Editing an antibody against a bacteriocin immunity protein

A tyrosine stands on a helical face of this bacteriocin immunity protein, among acidic, polar and hydrophobic neighbors. That face is the target site for an antibody Fv. Every structure and binding effect described here is predicted by computer, and none is measured in a laboratory.

Target sequence: MSKTINEQVFEIIDEMYNDLAHKEIDQHIKDILLIAAKHLSTEDMPAQVVAAKTVNGITIWTMNGKNLLGNENAERIRKLMRIARSEGYKWNATGLGSLGVQF

Starting antibody: VH: QVQLQESGPGLVKPSQTLSLTCSFSGFSQSPSDISMGWIRQPSGKGLEWLAHIFYLDITFYNPSLKSRLTISKDTSKNQVSLKITSVTAADTAVYFCAHDPQSSGYFDYWGQGTLVTVSS VL: DIQMTQSTSSLSASVGDRVTITCRASQSTKRYPNWYQQKPGKAVKLLIYYDSSLQSGVPSRFSGSGSGTDYTLTISSLQQEDFATYFCQQQSILRFTFGQGTKLEIK

Computed backbone of the complex, before any changes:
């Protein structure tokens, strides 16, 4: 059975959090991942919006140097970007604001 | 020195709400920065994670039990609490609270546990 | 969700033996599990966390290793105080999943 978008985003967020939890990185990046996981758990925010806000927050706190988190996390960020752009979703209809807004 | 102590009712009747409290002390962090989980163990069985409260008061629940669980933190009393509604015999277990340092996903200190029996 | 499986529920060994306890994750991951020790009537103790880091106060005879989906806890020379039940745990932001436990008994 295929995974839901929510499950796909959760797995990526979980992988990033667990990889980064023991590393010396900006605490804001860990915070972003935890907040993202909360929204996925409660389903109070569409998963594509969660993906977008996660990427935007990481971009801000890495000063647009996403590769500073390692090659695997750079690929995970690219996957999140693809999900954030996935077809059939109307961001404004949810009342969550623009894709460019972080958490 | 770090101390965690669970307290609970010992005996609860089916359909009632089980309320548990974990009192904590000896941490160097502010109470608001403390992250804690609740884990239970039925007699002769393994460990089952129930709920977690992180700093920022972000909460997560075991999805199989999610509708019945509420975790909360009272920083003025240095306590983390768990409520489980509509209990049955399947909820009979030893209940542990455990500390998650810096929200890192492992439990470095555990309480001794408190037995709760659900019986008519 | 990552499921953690400890296929051996009980293991017998003698003092001095080298013992390995295995834990398998349901998905390929680069994350090492955490390992815990539980003795009857006692609080659970953390042994190993993250990438095989040893918790303070845990004897150096304990070590963790693994790759892909297969992980092991090794006790290099079993002592009498090591007879206990051992649990692996894989962290997940949404859920903290434990293996079923492996009881280590005197042969």
């Amino acid at each position: 059975m295929s995974k839901t978008i929510n499950e796909q985003v959760f797995e990526i967020i979980d992988e990033m959090y667990n990889d980064l939890a023991h590393k010396e990185i900006d605490q804001h990046i860990k915070d972003i991942l935890l907040i993202a996981a909360k929204h996925l758990s409660t389903e109070d925010m569409p998963a594509q919006v969660v993906a977008a806000k996660t990427v935007n927050g990481i971009t801000i706190w890495t000063m647009n140097g996403k590769n500073l988190l390692g090659n695997e996390n750079a690929e995970r960020i690219r996957k999140l970007m693809r999900i954030a752009r996935s077809e059939g979703y109307k961001w404004n209809a949810t009342g969550l604001g623009s894709l460019g807004v972080q958490f | 020195q770090v101390q965690l102590q669970e307290s609970g009712p010992g005996l609860v009747k089916p359909s009632q709400t089980l309320s548990l409290t974990c009192s904590f002390s000896g941490f160097s962090q502010s109470p608001s920065d403390i992250s804690m989980g609740w884990i239970r163990q039925p007699s002769g069985k393994g460990l089952e994670w129930l709920a977690h409260i992180f700093y920022l008061d972000i909460t997560f629940y075991n999805p199989s039990l999610k509708s019945r669980l509420t975790i909360s933190k009272d920083t003025s009393k240095n306590q983390v609490s768990l409520k489980i509604t509509s209990v049955t015999a399947a909820d009979t277990a030893v209940y542990f609270c455990a500390h998650d340092p810096q929200s890192s996903g492992y439990f470095d200190y555990w309480g001794q546990g408190t037995l709760v029996t659900v019986s008519s | 969700d990552i499921q953690m499986t400890q296929s051996t529920s009980s293991l017998s060994a003698s003092v001095g033996d080298r013992v390995t306890i295995t834990c398998r994750a349901s998905q390929s991951t680069k994350r090492y599990p955490n390992w815990y020790q539980q003795k009857p009537g006692k609080a659970v103790k953390l042994l190993i966390y993250y990438d095989s880091s040893l918790q303070s106060g845990v004897p150096s005879r304990f070590s963790g290793s693994g790759s892909g989906t297969d992980y092991t806890l090794t006790i290099s020379s079993l002592q009498q105080e090591d007879f206990a039940t051992y649990f692996c745990q894989q962290q997940s932001i949404l859920r903290f999943t434990f293996g079923q436990g492996t009881k280590l008994e005197i042969k």

The prefixes H: and L: mark the antibody's heavy and light chains, and unprefixed residues belong to the target. Numbering is sequential along each chain. Each step edits the incumbent, the best design so far, and is compared with it.

Q: Could you check whether H:S103G, L:L94T and L:R95M give the target a stronger partner than the starting design?

A: Yes, a much stronger partner is predicted, and it becomes the incumbent. In CDR-H3, H:Gly103 keeps serine's backbone hydrogen bond to Tyr17. In CDR-L3, L:Thr94 rests against Phe10 as leucine does, while L:Met95 gives up arginine's faint touch on that ring. Elsewhere, H:Leu56 meets Asp31, H:Phe60 leaves Leu34, and L:Lys30 nears the like-charged Arg76. These contacts do not readily explain so large a gain, and no edit can be credited alone.

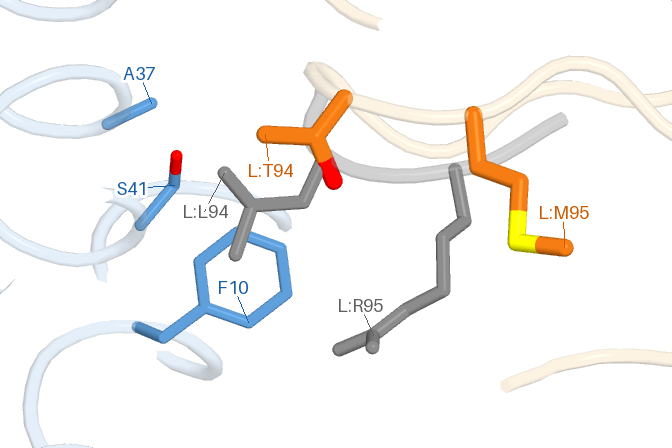
L:L94T and L:R95M near Phe10, Ala37 and Ser41, with old side chains gray, new ones orange and target residues blue. Throughout, dashed lines are the polar contacts of just the one model drawn; the text follows the consensus of the predictions, so the two can differ.

Q: Should I expect H:Y55K and H:F60Q to boost binding?

A: No, expect a steep decline, so the incumbent stays. In CDR-H2, H:Tyr55 hydrogen bonds to Gln27 and Asp31 and leans on Leu34, while H:Phe60 covers Ala37 and Lys38. The variant cannot be placed reliably on the target, so its contacts are unknown. Trading both rings for flexible polar chains plausibly removes useful packing surface.

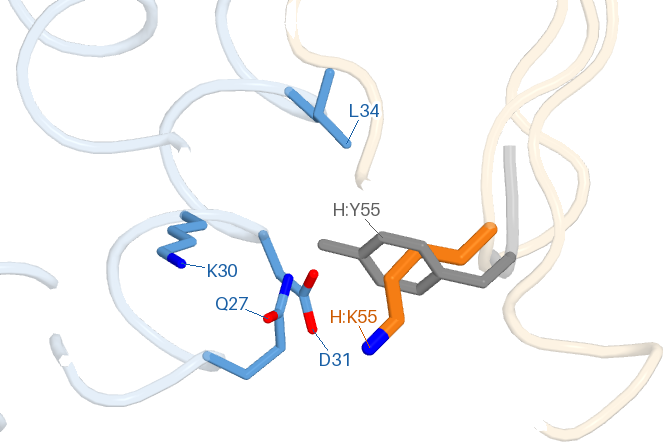
H:Y55K with Gln27, Lys30, Asp31 and Leu34.

Q: What do L:R31Y and L:I93L do to binding?

A: They impair predicted binding and are dropped. In CDR-L1, L:Tyr31 lies against Asn18 as arginine does, but carries no charge. In CDR-L3, L:Leu93 keeps Phe10, Tyr17 and the backbone hydrogen bond to Asp14, yet loses isoleucine's packing against Asp14, Leu34 and Ala37. L:Ser92 gains a hydrogen bond to Asp14. Either the lost charge or the altered fit could be responsible.

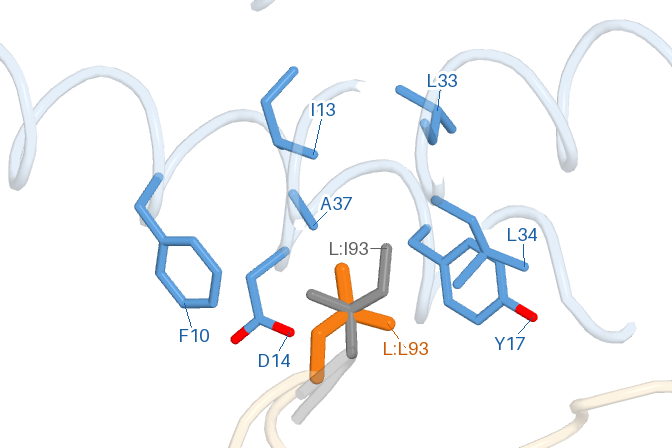
L:I93L with Phe10, Asp14, Tyr17, Leu34 and Ala37.

Q: Does L:S92T give the target a stronger partner than the incumbent?

A: Yes, the modelled partner is stronger, and the edit is carried forward. L:Ser92 in CDR-L3 only grazes Phe10, Asp14 and Asn18, whereas threonine settles against Phe10 and Asp14. Nearby, L:Arg31 gains a hydrogen bond to the Asp14 backbone, and L:Ile93 trades Leu34 for Ile13. Threonine keeps the hydroxyl and adds a methyl group, which probably fills a small gap.

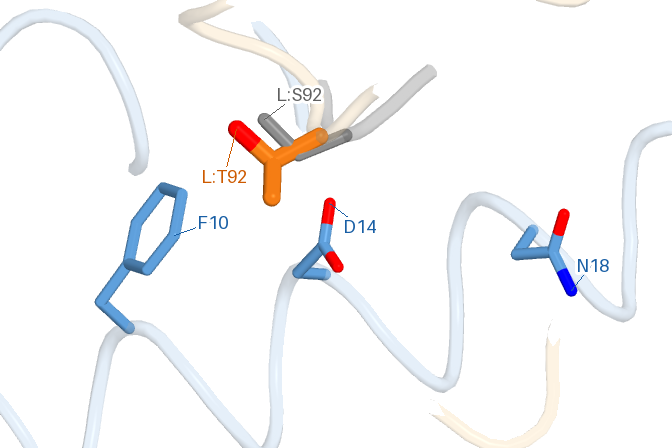
L:S92T with Phe10, Asp14 and Asn18.

Q: Should I expect a boost from H:F54W, L:R31H and L:D51L?

A: No, expect a large decline, and the incumbent stands. L:Arg31 forms a salt bridge with Asp14 and hydrogen bonds to its backbone and to Asn18. The shorter, mostly neutral histidine still bonds to Asp14 and touches Asn18, but loses the rest. In CDR-H2, H:Trp54 keeps Leu34 and adds Tyr17, while H:Tyr55 loses its packing against Gln27. Neither L:Asp51 nor L:Leu51 in CDR-L2 holds a lasting contact. The lost salt bridge is a likely cause, though this step does not isolate it.

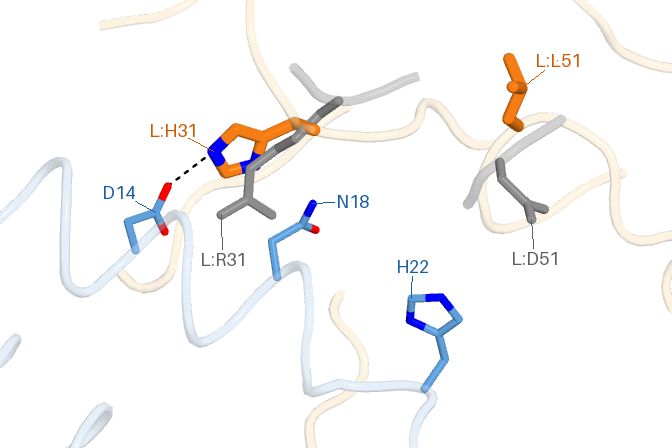
L:R31H and L:D51L with Asp14, Asn18 and His22.

Q: Can you explain what H:G103F, L:I93F and L:T94M do to binding?

A: They greatly impair computed binding, and none is kept. H:Phe103 retains the backbone bond to Tyr17 and adds packing there. L:Phe93 stays bonded to Asp14 but leaves Ile13, Tyr17 and Ala37 for Phe10 and Glu11. L:Met94 reaches Tyr17 and Ala37 in place of threonine's Phe10. Meanwhile, L:Thr92 loses Phe10, and L:Arg31 loses its bond to the Asp14 backbone. The added bulk seems to rearrange a closely fitted patch.

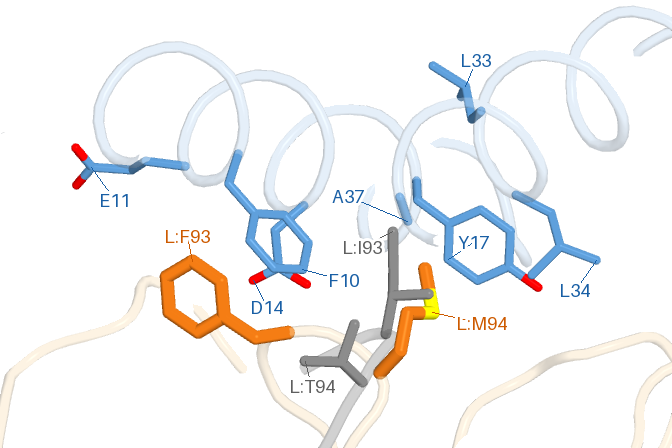
L:I93F and L:T94M with Phe10, Glu11, Asp14, Tyr17 and Ala37.

Q: Could you check whether L:R31L and L:I93L make a stronger partner than the incumbent?

A: No, the predicted partner is much weaker and is set aside. L:Leu31 makes no stable contact, forfeiting arginine's hold on Asp14 and Asn18. This time L:Leu93 preserves isoleucine's contacts and adds Leu34. Other shifts are mixed: L:Tyr32 gains His22, for example, while L:Thr92 loses Phe10. Suspicion falls mainly on L:R31L, since leucine offers neither charge nor side-chain hydrogen bonds.

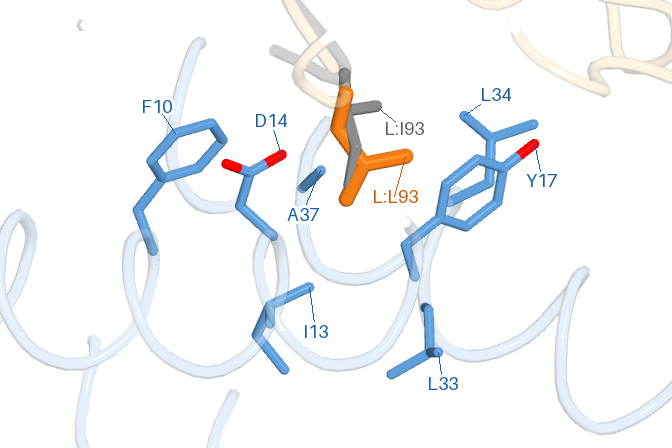
L:I93L with Ile13, Asp14, Tyr17, Leu34 and Ala37.

Q: Are H:F60Y, H:G103R and L:T92L likely to boost binding?

A: No, a sharp decline is expected, and the incumbent remains. There, H:Phe60 lies across Ala37, Lys38 and Ser41, H:Gly103 bonds to Tyr17, and L:Thr92 fits against Phe10 and Asp14. No trustworthy arrangement emerges for the edited complex. Every edit enlarges a residue already touching the target, so crowding is possible but unconfirmed.

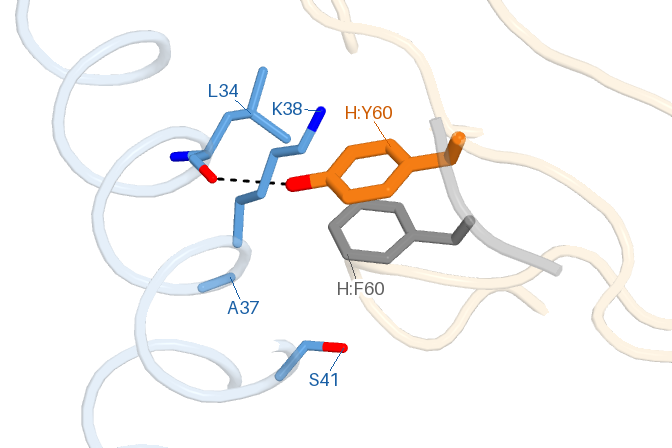
H:F60Y with Leu34, Ala37, Lys38 and Ser41.

Q: What does H:I58L do to binding?

A: It leaves predicted binding about unchanged, so isoleucine stays. Either side chain at this CDR-H2 position nestles against Leu34, Ile35 and Lys38. Elsewhere, L:Ile93 exchanges Ile13 for Leu34. The patch apparently accepts a hydrophobic residue of this size with either branching pattern.

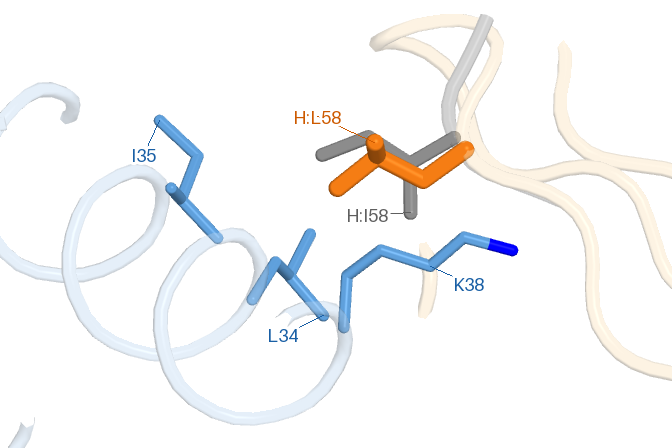
H:I58L with Leu34, Ile35 and Lys38.

Q: Do H:F54Y, L:R31L and L:T92Y give the target a stronger partner?

A: No, a far weaker one is computed, and the incumbent holds. H:Tyr54 touches Leu34 just as phenylalanine does. L:Leu31 again loses arginine's links to Asp14 and Asn18, and L:Tyr92 keeps Asp14 but misses Phe10. The light-chain edits look the likelier causes, as one removes a charge pair and the other puts a large ring where threonine fits.

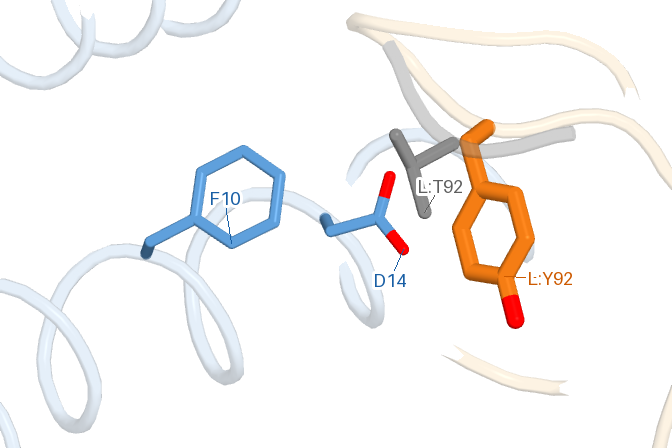
L:T92Y with Phe10 and Asp14.

Q: Should I expect L:Y50T to boost binding?

A: No, expect essentially no change, and the edit is not adopted. L:Tyr50 in CDR-L2 sits against His22, and the much smaller threonine does too. This contact does not appear to need an aromatic ring.

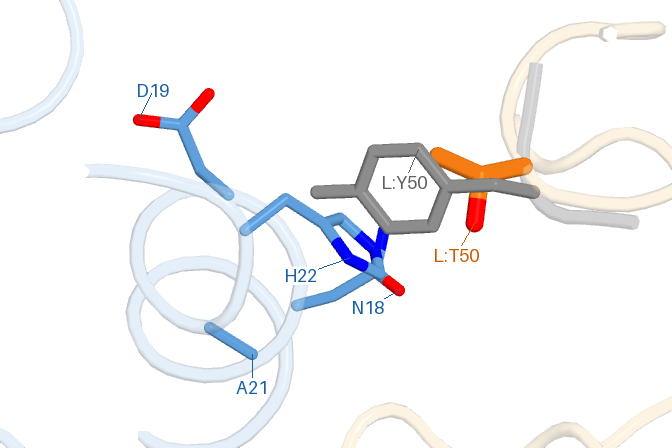
L:Y50T with Asn18, Asp19, Ala21 and His22.

Q: Can you explain what H:F54Y and H:S104M do to binding?

A: They enhance modelled binding, and both join the incumbent. H:Tyr54 keeps phenylalanine's contact with Leu34. In CDR-H3, H:Ser104 scarcely reaches Ala21, whereas the longer, hydrophobic methionine lies against Ala21 and His22. That added packing is a plausible source of the gain, but this step cannot separate the edits.

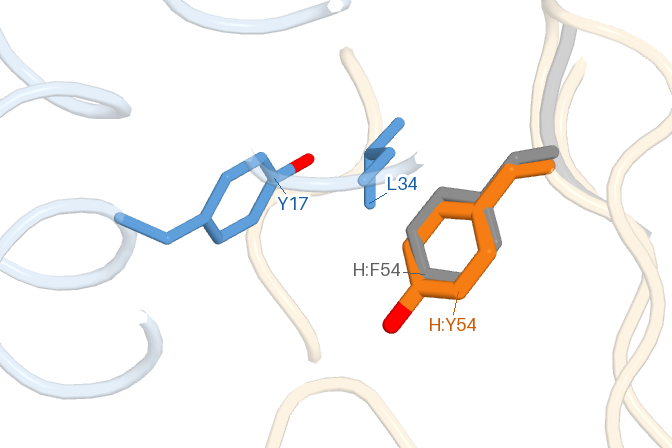
H:F54Y with Tyr17 and Leu34.

Q: Could you check whether H:F60V makes a stronger partner than the incumbent?

A: No, a much weaker partner is predicted, so phenylalanine stays. Its ring spans Ala37, Lys38 and Ser41, while valine makes no persistent contact. H:Tyr55 also loses its packing against Gln27, and L:Ile93 loses Ile13. This lone edit suggests that hydrophobic character is not enough here without the ring's reach and breadth.

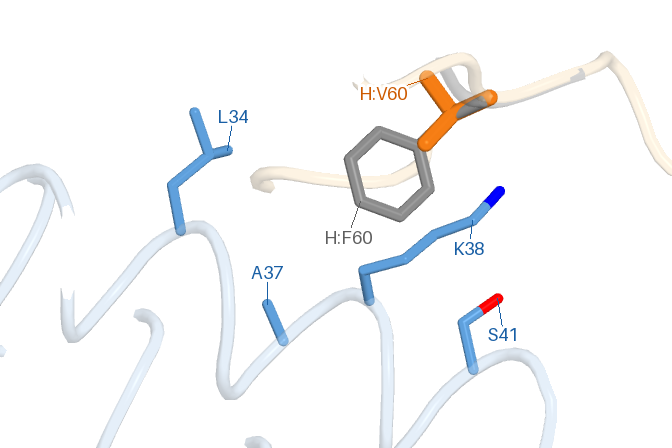
H:F60V with Leu34, Ala37, Lys38 and Ser41.

Q: Should I expect H:Y55W, H:Y106V and L:I93V to boost binding?

A: No, expect a decline, which leaves the incumbent in place. H:Trp55 keeps Leu34 and the hydrogen bond to Asp31, and meets Lys30, but loses Gln27. In CDR-H3, H:Val106 drops tyrosine's glancing contact with His22. L:Val93 retains Tyr17, Ala37 and the backbone bond to Asp14, but swaps packing against Ile13 and Asp14 for Phe10. L:Arg31 gains a hydrogen bond to Asn18. Several modest losses may add up.

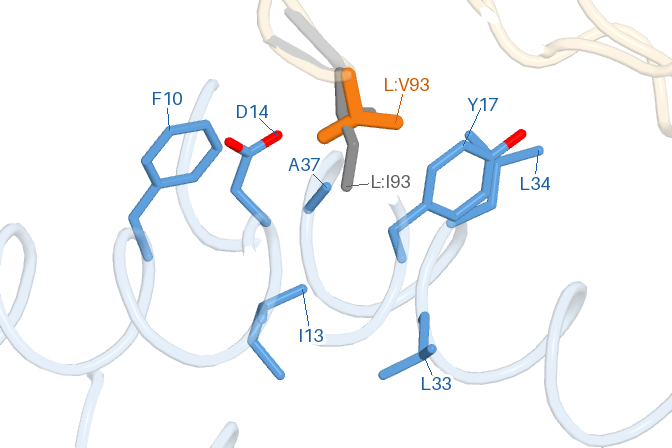
L:I93V with Phe10, Ile13, Asp14, Tyr17 and Ala37.

Q: What do H:S30P, H:Y55R and H:M104S do to binding?

A: They leave computed binding about the same, and the incumbent is retained. In CDR-H1, neither H:Ser30 nor H:Pro30 engages the target steadily. H:Arg55 still lies against Gln27, but exchanges tyrosine's hydrogen bonds and Leu34 contact for a salt bridge with Asp31. H:Ser104 only brushes Ala21 and His22, where methionine rests firmly. The salt bridge may offset the lost packing, or each edit may matter little.

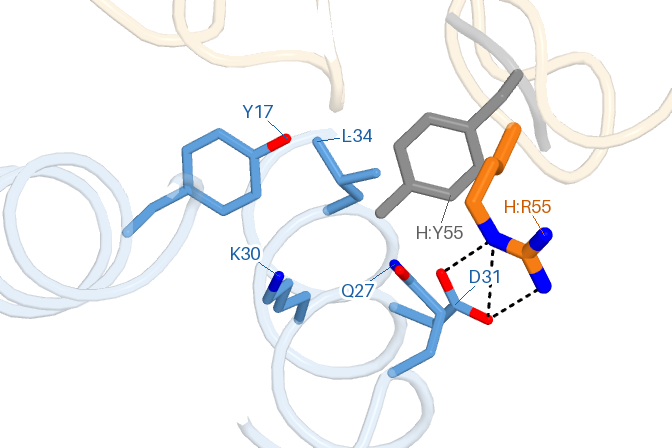
H:Y55R with Gln27, Lys30, Asp31 and Leu34.

The best design of the series carries H:F54Y, H:S103G, H:S104M, L:S92T, L:L94T and L:R95M. Its predicted binding is far better than the starting design's, and its interface is modelled with confidence.

Its sequence: VH: QVQLQESGPGLVKPSQTLSLTCSFSGFSQSPSDISMGWIRQPSGKGLEWLAHIYYLDITFYNPSLKSRLTISKDTSKNQVSLKITSVTAADTAVYFCAHDPQGMGYFDYWGQGTLVTVSS VL: DIQMTQSTSSLSASVGDRVTITCRASQSTKRYPNWYQQKPGKAVKLLIYYDSSLQSGVPSRFSGSGSGTDYTLTISSLQQEDFATYFCQQQTITMFTFGQGTKLEIK

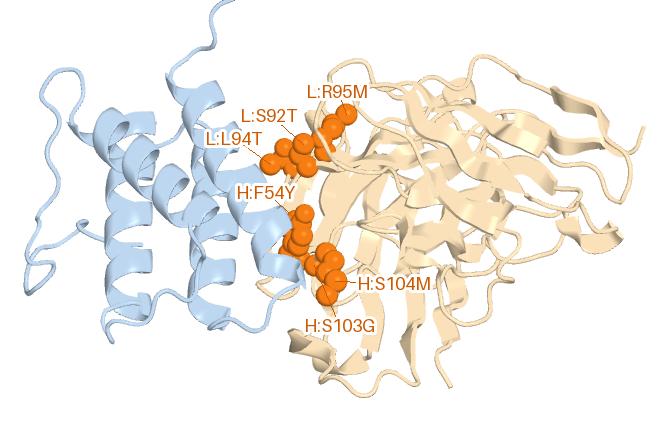
The whole final complex, with the target pale blue, the antibody pale orange and side chains that differ from the start as orange spheres.

Along the target helix bearing Phe10, Asp14 and Tyr17, the predictions favor a long positive side chain beside compact, branched ones. L:Arg31 pairs with Asp14, L:Thr92 and L:Thr94 meet Phe10, and L:Ile93 reaches from Ile13 and Tyr17 across to Ala37. They also favor the tiny H:Gly103 at Tyr17 and, less certainly, the hydrophobic H:Met104 at Ala21 and His22. Of these, only L:Thr92 is tested alone.

From Gln27 to Ser41, the predictions favor the broad ring of H:Phe60, isoleucine or leucine at H:58, and a partner for Asp31 at H:55, either tyrosine or perhaps arginine. H:54 meets Leu34, but only aromatic residues are tried there. The predictions argue most directly against shrinking H:Phe60. On the evidence of combined edits, they also discourage replacing L:Arg31 or L:Ile93, and putting bulky side chains at L:92, L:94 or H:103.